Nanobody mutants against a DUF982 domain-containing protein

The target was a DUF982 domain-containing protein from Hyphomicrobiales: MVQRLDIRSARYDRMGECVLMNGRQITLAVTRDALEALYDRAFEPEEAVLKAVEEVRRLTRLAEIVPADDGRVLITREWLLNHGRYLPAGAQGR

The starting nanobody, numbered sequentially rather than by an antibody scheme, was: QVKLEESGGGLVQAGGSLRLSCAASGRTFGITVTGWFRQTPGKERELVAAIVGRDDETHYADSVKGRFTISRDNAKSTVYLQMNSLKPEDTAVYYCAARDGLRRKLYWGPGTQVTVSS

Computed backbone of the complex, before any changes:
């Protein structure tokens, strides 16, 4: 399961305000505000990239339950709020 | 409380090699990931390579895969970037960055210039 998301690179996309992580089979996009919701703290762009890399295994497992669209998995704050069991309890109450 | 110092930059001809070092000092046991970023004038910093402290998992930008290798020497608190088959496009200021997960802080080195001439 996790092996199909073999993430080999990461960069910050300013247009989408997200970390793009290219795997061999899919691209994972995690918005900065999604990362902030998951970890309950603010991130500057470069810190967001490093945090996403540090947490790649968790993000990969989370991405397995998000439907892919044309080889891309997009994790947004809105998706996380709709699936609140993956958020810290404080963030869930917003 | 963490200081990062890069070394190893300089001028090299295309096809050559350089090894950058990032020596960390201070309270370094909280560092969970170290990465190398690079920046050219007028552009934003981009991640080149990163190494995750728990299991030495490595990550690379597509533009440097197969040419650059990141590694760590825990005894020296130093992270290395071996840069082989250098191209003029690799010319940039290279910055070491380390994230302390406990303090929620990102530390930066002052940067080292790498210039690849054709």
């Amino acid at each position: 399961m996790v092996q199909r998301l073999d993430i080999r690179s990461a960069r910050y996309d300013r247009m989408g305000e997200c970390v793009l992580m290219n795997g061999r089979q899919i691209t994972l996009a995690v918005t900065r505000d999604a990362l902030e919701a998951l970890y309950d703290r603010a991130f500057e762009p470069e810190e967001a990239v490093l945090k996403a890399v540090e947490e790649v295994r968790r993000l990969t497992r989370l991405a397995e339950i998000v439907p892919a669209d044309d080889g891309r998995v997009l994790i947004t704050r809105e998706w996380l709020l709709n699936h609140g069991r993956y958020l810290p309890a404080g963030a869930q109450g917003r | 409380q963490v200081k990062l110092e890069e070394s190893g930059g300089g001028l090299v001809q295309a096809g050559g090699s350089l090894r950058l070092s990032c020596a960390a000092s201070g309270r370094t046991f909280g560092i969970t990931v170290t990465g190398w970023f690079r920046q050219t004038p007028g552009k934003e910093r981009e991640l080149v390579a990163a190494i995750v402290g728990r299991d030495d998992e490595t990550h690379y930008a597509d533009s440097v895969k197969g040419r650059f290798t990141i590694s760590r020497d825990n005894a020296k608190s130093t992270v290395y970037l071996q840069m082989n088959s250098l191209k003029p496009e690799d010319t940039a200021v290279y910055y070491c960055a380390a994230r302390d997960g406990l303090r929620r802080k990102l530390y930066w080195g002052p940067g080292t210039q790498v210039t690849v001439s054709s």

All structures and binding effects here came from computation, not measurement.

The first mutant was E57S, at a CDR2 glutamate that formed a salt bridge with target R57. It came out far ahead of the start in the prediction and became the incumbent. The serine made no lasting contact, but binder L47 gained packing on target A10, and binder D62 a hydrogen bond to target N22. Releasing the salt bridge may have let the framework settle more favorably.

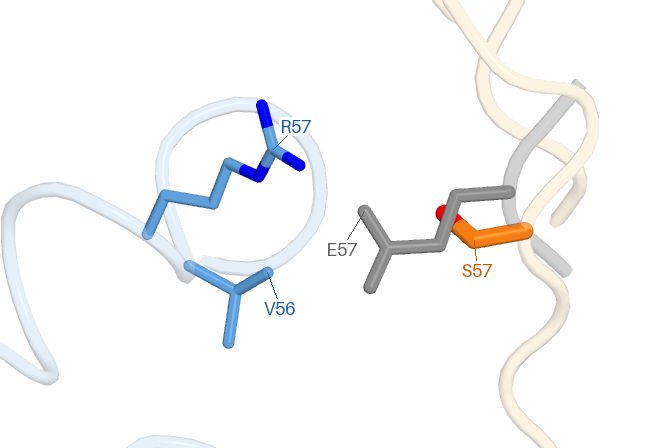
E57S near target V56 and R57, with the old side chain gray, the new one orange and target residues blue. Dashes in these pictures mark polar contacts in a single prediction; only those that persist from model to model count as bonds in the text.

T32P+V33D+A50D+R99F changed a threonine hydrogen-bonded to target E54, a valine against target L50 and E54, an alanine grazing target L50 and V53, and an arginine salt-bridged to target E47 and E54. The mutant was far inferior by the score, and no reliable binding arrangement emerged. Aspartates beside a hydrophobic patch were plausible culprits, though no mutation was isolated.

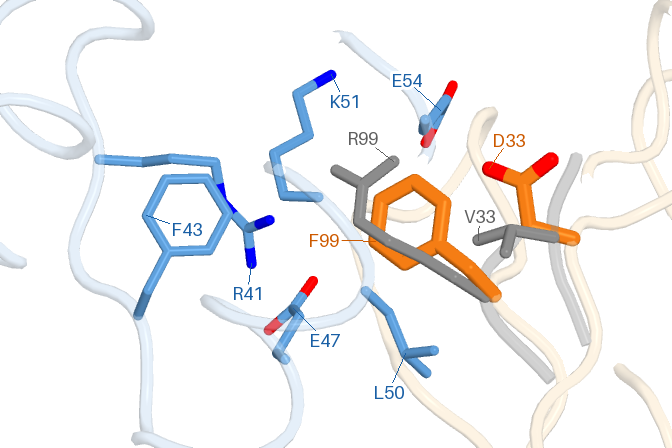
R99F and V33D overlaid on the earlier pose, with target R41, E47, L50 and E54.

In T32M+G35Y+R104K+L106A, the original T32 bonded to target E54, G35 barely reached target L50, R104 held target R41, and L106 lay against target E46 and E47. Predicted binding was much weaker, and the complex could not be modelled confidently. Added bulk at 35 or lost packing at 106 could have contributed.

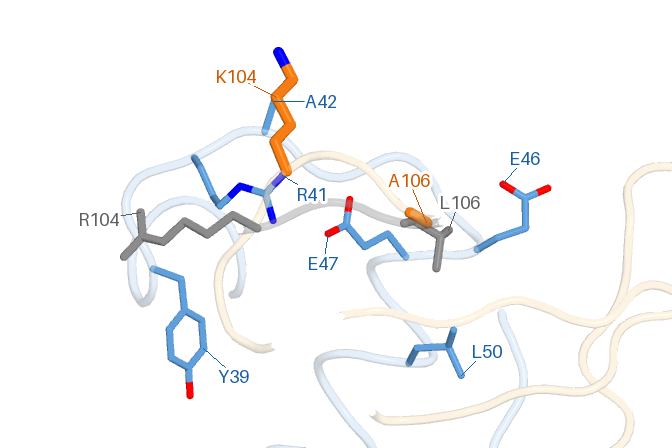
R104K and L106A overlaid on the earlier pose, with target R41, E46 and E47.

H59S+A97M replaced a histidine resting on target I7, R8 and V53 and an alanine just brushing target L50. The pair fell far behind in the prediction. With no dependable pose, lost packing at 59 could not be told apart from crowding at 97.

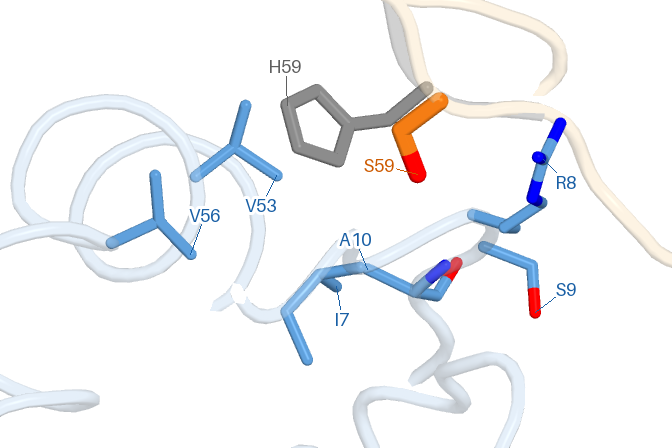
H59S beside target I7, R8 and V53.

V52H altered a CDR2 valine that sat against target V53. This mutant was predicted to bind far more weakly. The histidine packed on target E54 and hydrogen-bonded to its backbone, while binder H59 reached target V56. These gains apparently did not make up for the valine's hydrophobic fit with target V53.

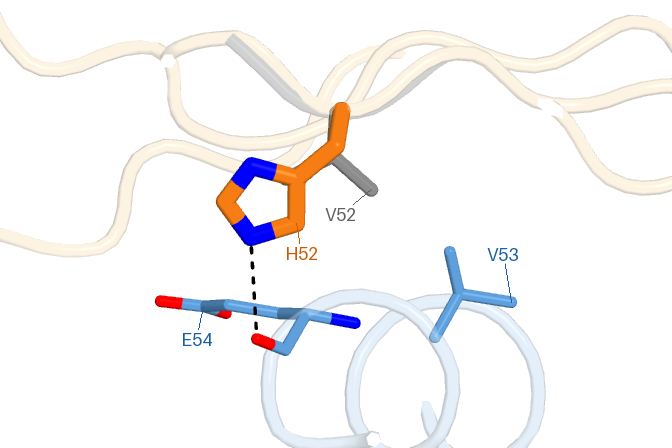
V52H beside target V53 and E54.

L106Y substituted the CDR3 leucine lying on target E46 and E47. By the score, it was inferior. The tyrosine touched target R41, F43, E47 and L50 and bonded to the E47 backbone, and new hydrogen bonds appeared elsewhere. However, binder R99 lost its salt bridge to target E47, and binder T32 and L47 lost packing. Accommodating the hydroxyl may have unsettled the surrounding contacts.

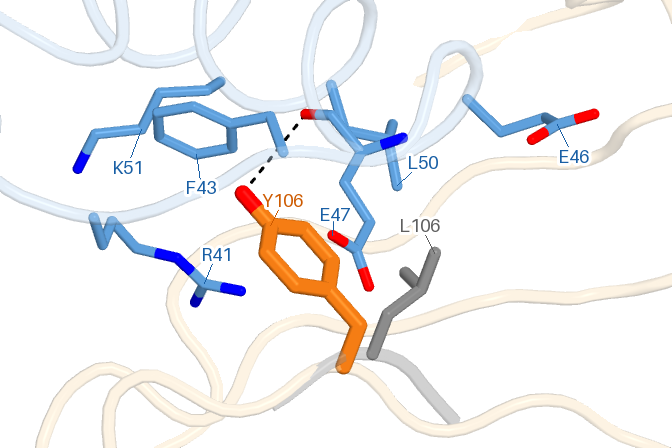
L106Y among target R41, F43, E46, E47 and L50.

H59N+L106F exchanged the histidine on target I7, R8 and V53 and the leucine on target E46 and E47. The mutant came out ahead in the prediction, and both mutations were carried forward. N59 packed on target S9 and V53 and hydrogen-bonded to the backbone of target A10. F106 kept the leucine's partners and added target L50. A compact amide probably suited the target's strand, and a nonpolar ring its helix.

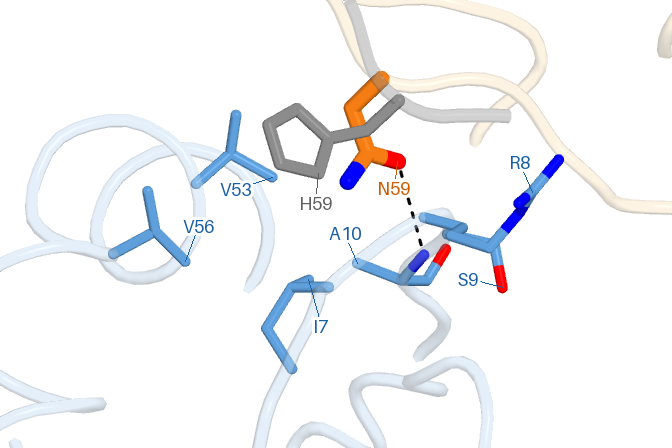
H59N beside target S9, A10 and V53.

N59I+A97L+R104Q+K105W replaced that asparagine, the alanine skimming target L50, the arginine holding target R41 and a lysine only just reaching the same residue. The score placed it far below the incumbent. No convincing complex was found, so lost hydrogen bonding and excess bulk remained unseparated possibilities.

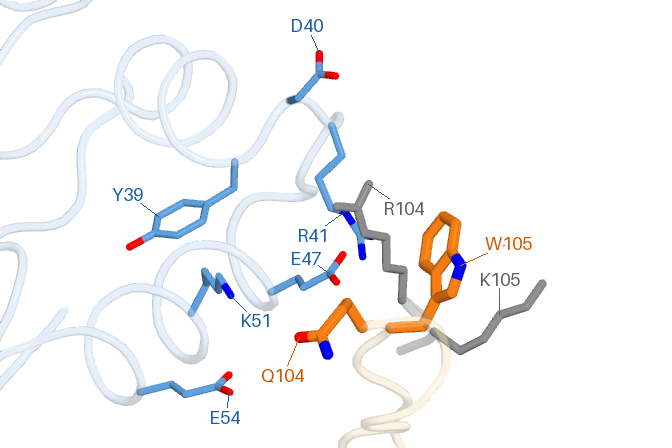
K105W and R104Q overlaid on the earlier pose, with target Y39, D40 and R41.

V52I+N59H+R104S+F106L involved the binder's contacts with target V53 and E54 (V52), S9, A10 and V53 (N59), R41 (R104), and E46, E47 and L50 (F106). It was predicted to bind much more weakly. I52 kept the valine's partners and S104 retained a backbone hydrogen bond to target R41. H59 lacked the bond to target A10, L106 missed target E46, and binder R99 lost target E47 and L50. Several losses probably added up.

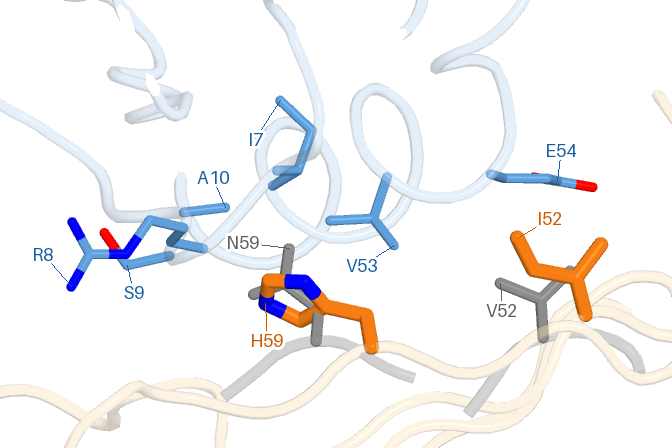
N59H and V52I beside target S9, A10, V53 and E54.

F29D changed a CDR1 phenylalanine with no persistent target contact. The prediction was essentially unchanged, and the incumbent was retained. The aspartate also stayed clear of the target, which likely explained the indifference.

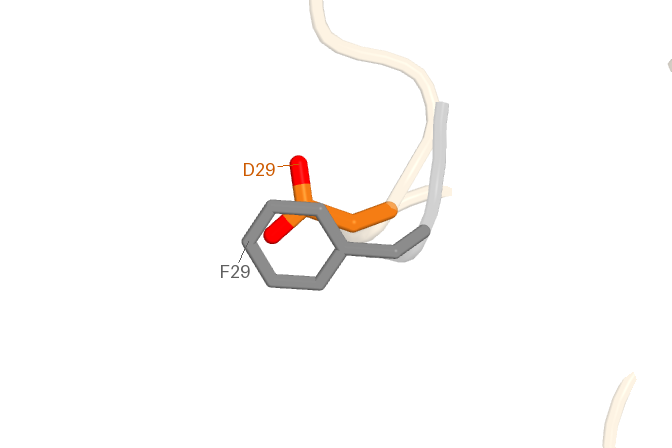
F29D, with no target residue near enough to draw.

N59H alone restored histidine where asparagine engaged target S9, A10 and V53. It came out behind in the prediction. The histidine touched only target V53, suggesting that asparagine fitted the strand better and had contributed to the gain from H59N+L106F.

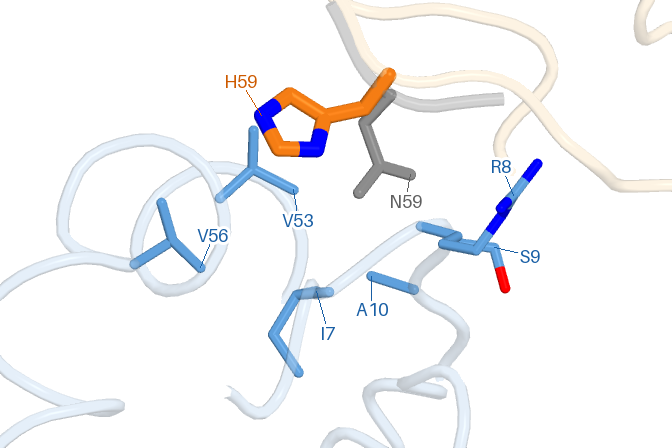
N59H beside target S9, A10 and V53.

V52G+R99K changed the valine on target V53 and E54 and the arginine that bridged to target E47 and E54 and lay along target L50 and K51. This mutant was far inferior by the score and could not be placed with confidence. Lysine preserved the charge, so the missing valine side chain was a reasonable but unproven suspect.

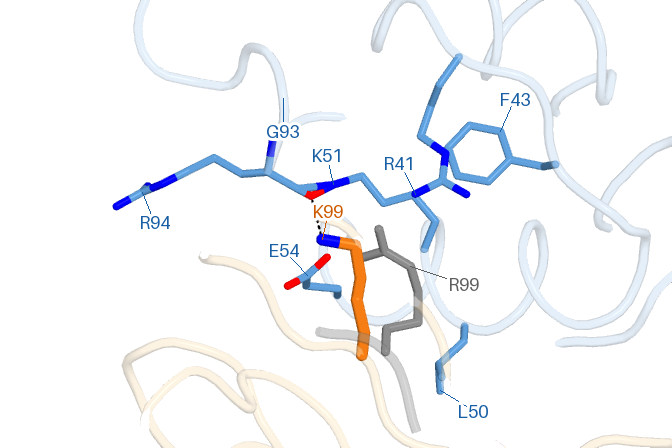
R99K near target R41, L50, K51 and E54.

T34V+G53S+R99F+R104N combined mutations at a threonine and a glycine without stable target contacts, the arginine salt-bridged to target E47 and E54, and the arginine on target R41. Predicted to bind more tightly, it became the incumbent. V34 grazed target L50, S53 stayed out of contact, F99 packed on target K51, and N104 hydrogen-bonded to target R41 through backbone and side chain. Binder F106 left target E46 and gained R41 and F43. Removing positive charge near target R41 and K51 may have outweighed the lost salt bridges, although no single mutation could be credited.

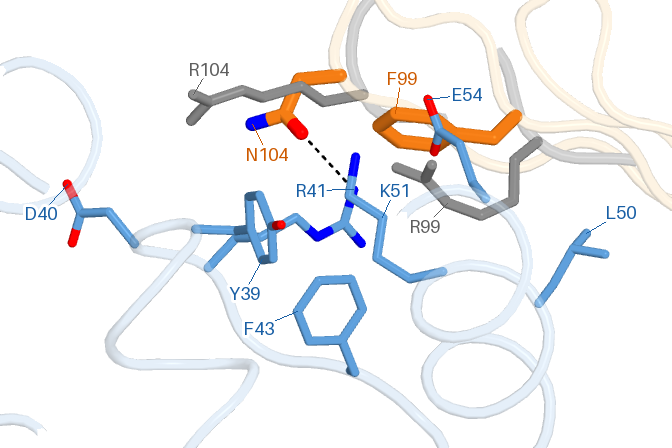
R99F and R104N beside target R41, K51 and E54.

K105A+F106L shortened a lysine at the fringe of target R41 and the ring that covered target R41, F43, E47 and L50. By the score, this was inferior to the incumbent. A105 had no regular partner and L106 kept only target E47, although binder F99 and N104 gained packing on target R41. The lost aromatic coverage seemed the likelier cause.

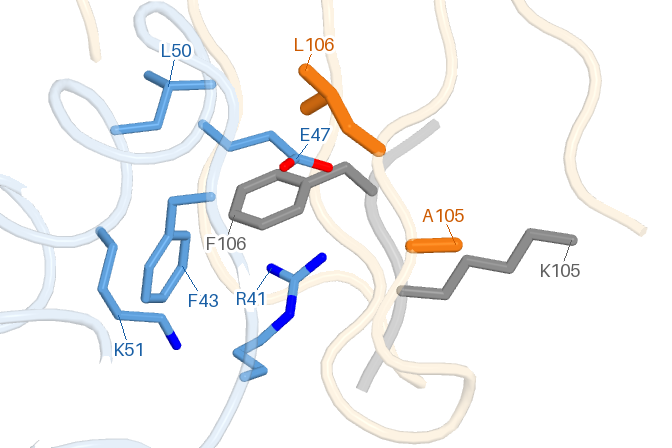
F106L and K105A near target R41, F43, E47 and L50.

G35Y, on its own, put a large ring where glycine scarcely met target L50. Predicted binding weakened sharply, and no trustworthy pose remained. There was probably no room for tyrosine, which could also have accounted for the earlier result with this mutation.

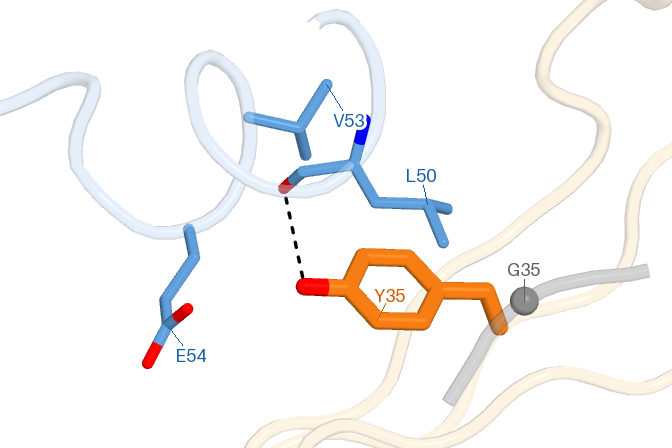
G35Y near target L50, V53 and E54.

N59H+F106L reverted the asparagine, by then packed on target S9 and V53, and the phenylalanine spanning target R41, F43, E47 and L50. The prediction left it far behind. H59 retained only target V53, L106 only target E47, and binder K65 lost its hydrogen bond to the target R8 backbone. Thinning both ends of the interface was the likely cost.

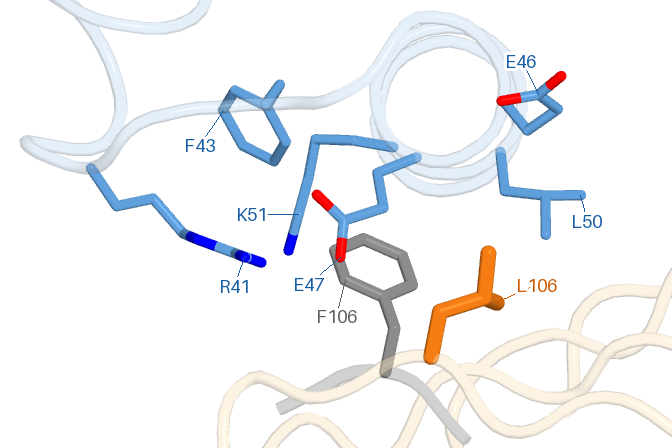
F106L among target R41, F43, E47 and L50.

N59D swapped the amide against target S9 and V53 for a carboxylate of nearly the same shape. It was predicted to bind far more weakly. D59 touched only target V53, and binder V52, D62 and F99 lost contacts with target V53, S9 and K51, respectively. Aspartate's side chain cannot donate a hydrogen bond, and its charge may have been costly to bury.

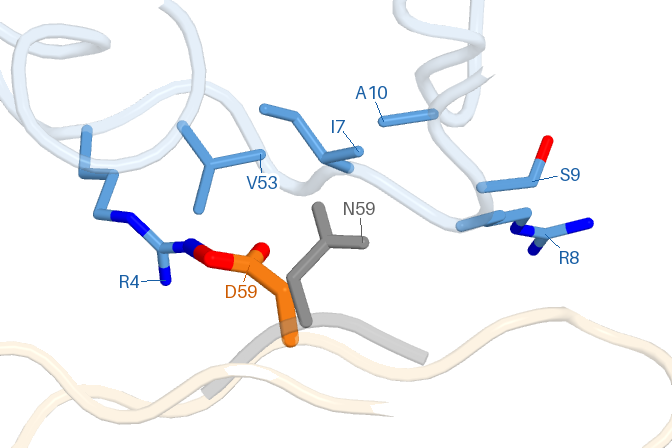
N59D beside target S9, A10 and V53.

The best design overall carried T34V+G53S+E57S+H59N+R99F+R104N+L106F. It was far superior to the start by the score, with a confidently predicted interface. Its sequence was: QVKLEESGGGLVQAGGSLRLSCAASGRTFGITVVGWFRQTPGKERELVAAIVSRDDSTNYADSVKGRFTISRDNAKSTVYLQMNSLKPEDTAVYYCAAFDGLRNKFYWGPGTQVTVSS

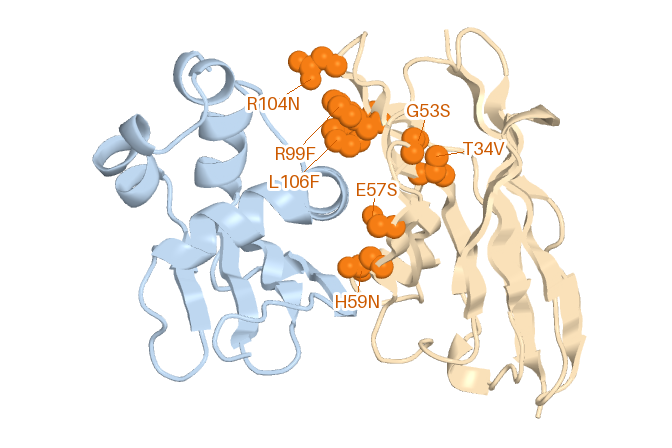
The final complex, with the target pale blue, the binder pale orange and side chains differing from the start as orange spheres.

Overall, the predictions favored nonpolar cover for the target helix running from E46 to E54. Binder V33 and F37 lay on target L50, L47 on target V49, V52 on target V53 and W108 on target E46, while T32 hydrogen-bonded to target E54. Phenylalanine was preferred at binder 106, where it spanned target R41, F43, E47 and L50. At the target's R8 to A10 strand, the favored partner was a compact, neutral asparagine at binder 59, supported by hydrogen bonds from framework D62 and K65. Near target R41 and K51, uncharged N104 and F99 did well as part of a combined change.

Salt bridges were not automatically rewarded: binder E44 kept one with target R14, but serine was much preferred to the bridging glutamate at binder 57. The predictions argued against tyrosine at binder 35 or 106, histidine at 52 or 59 and aspartate at 59, and probably against shrinking 106 back to leucine.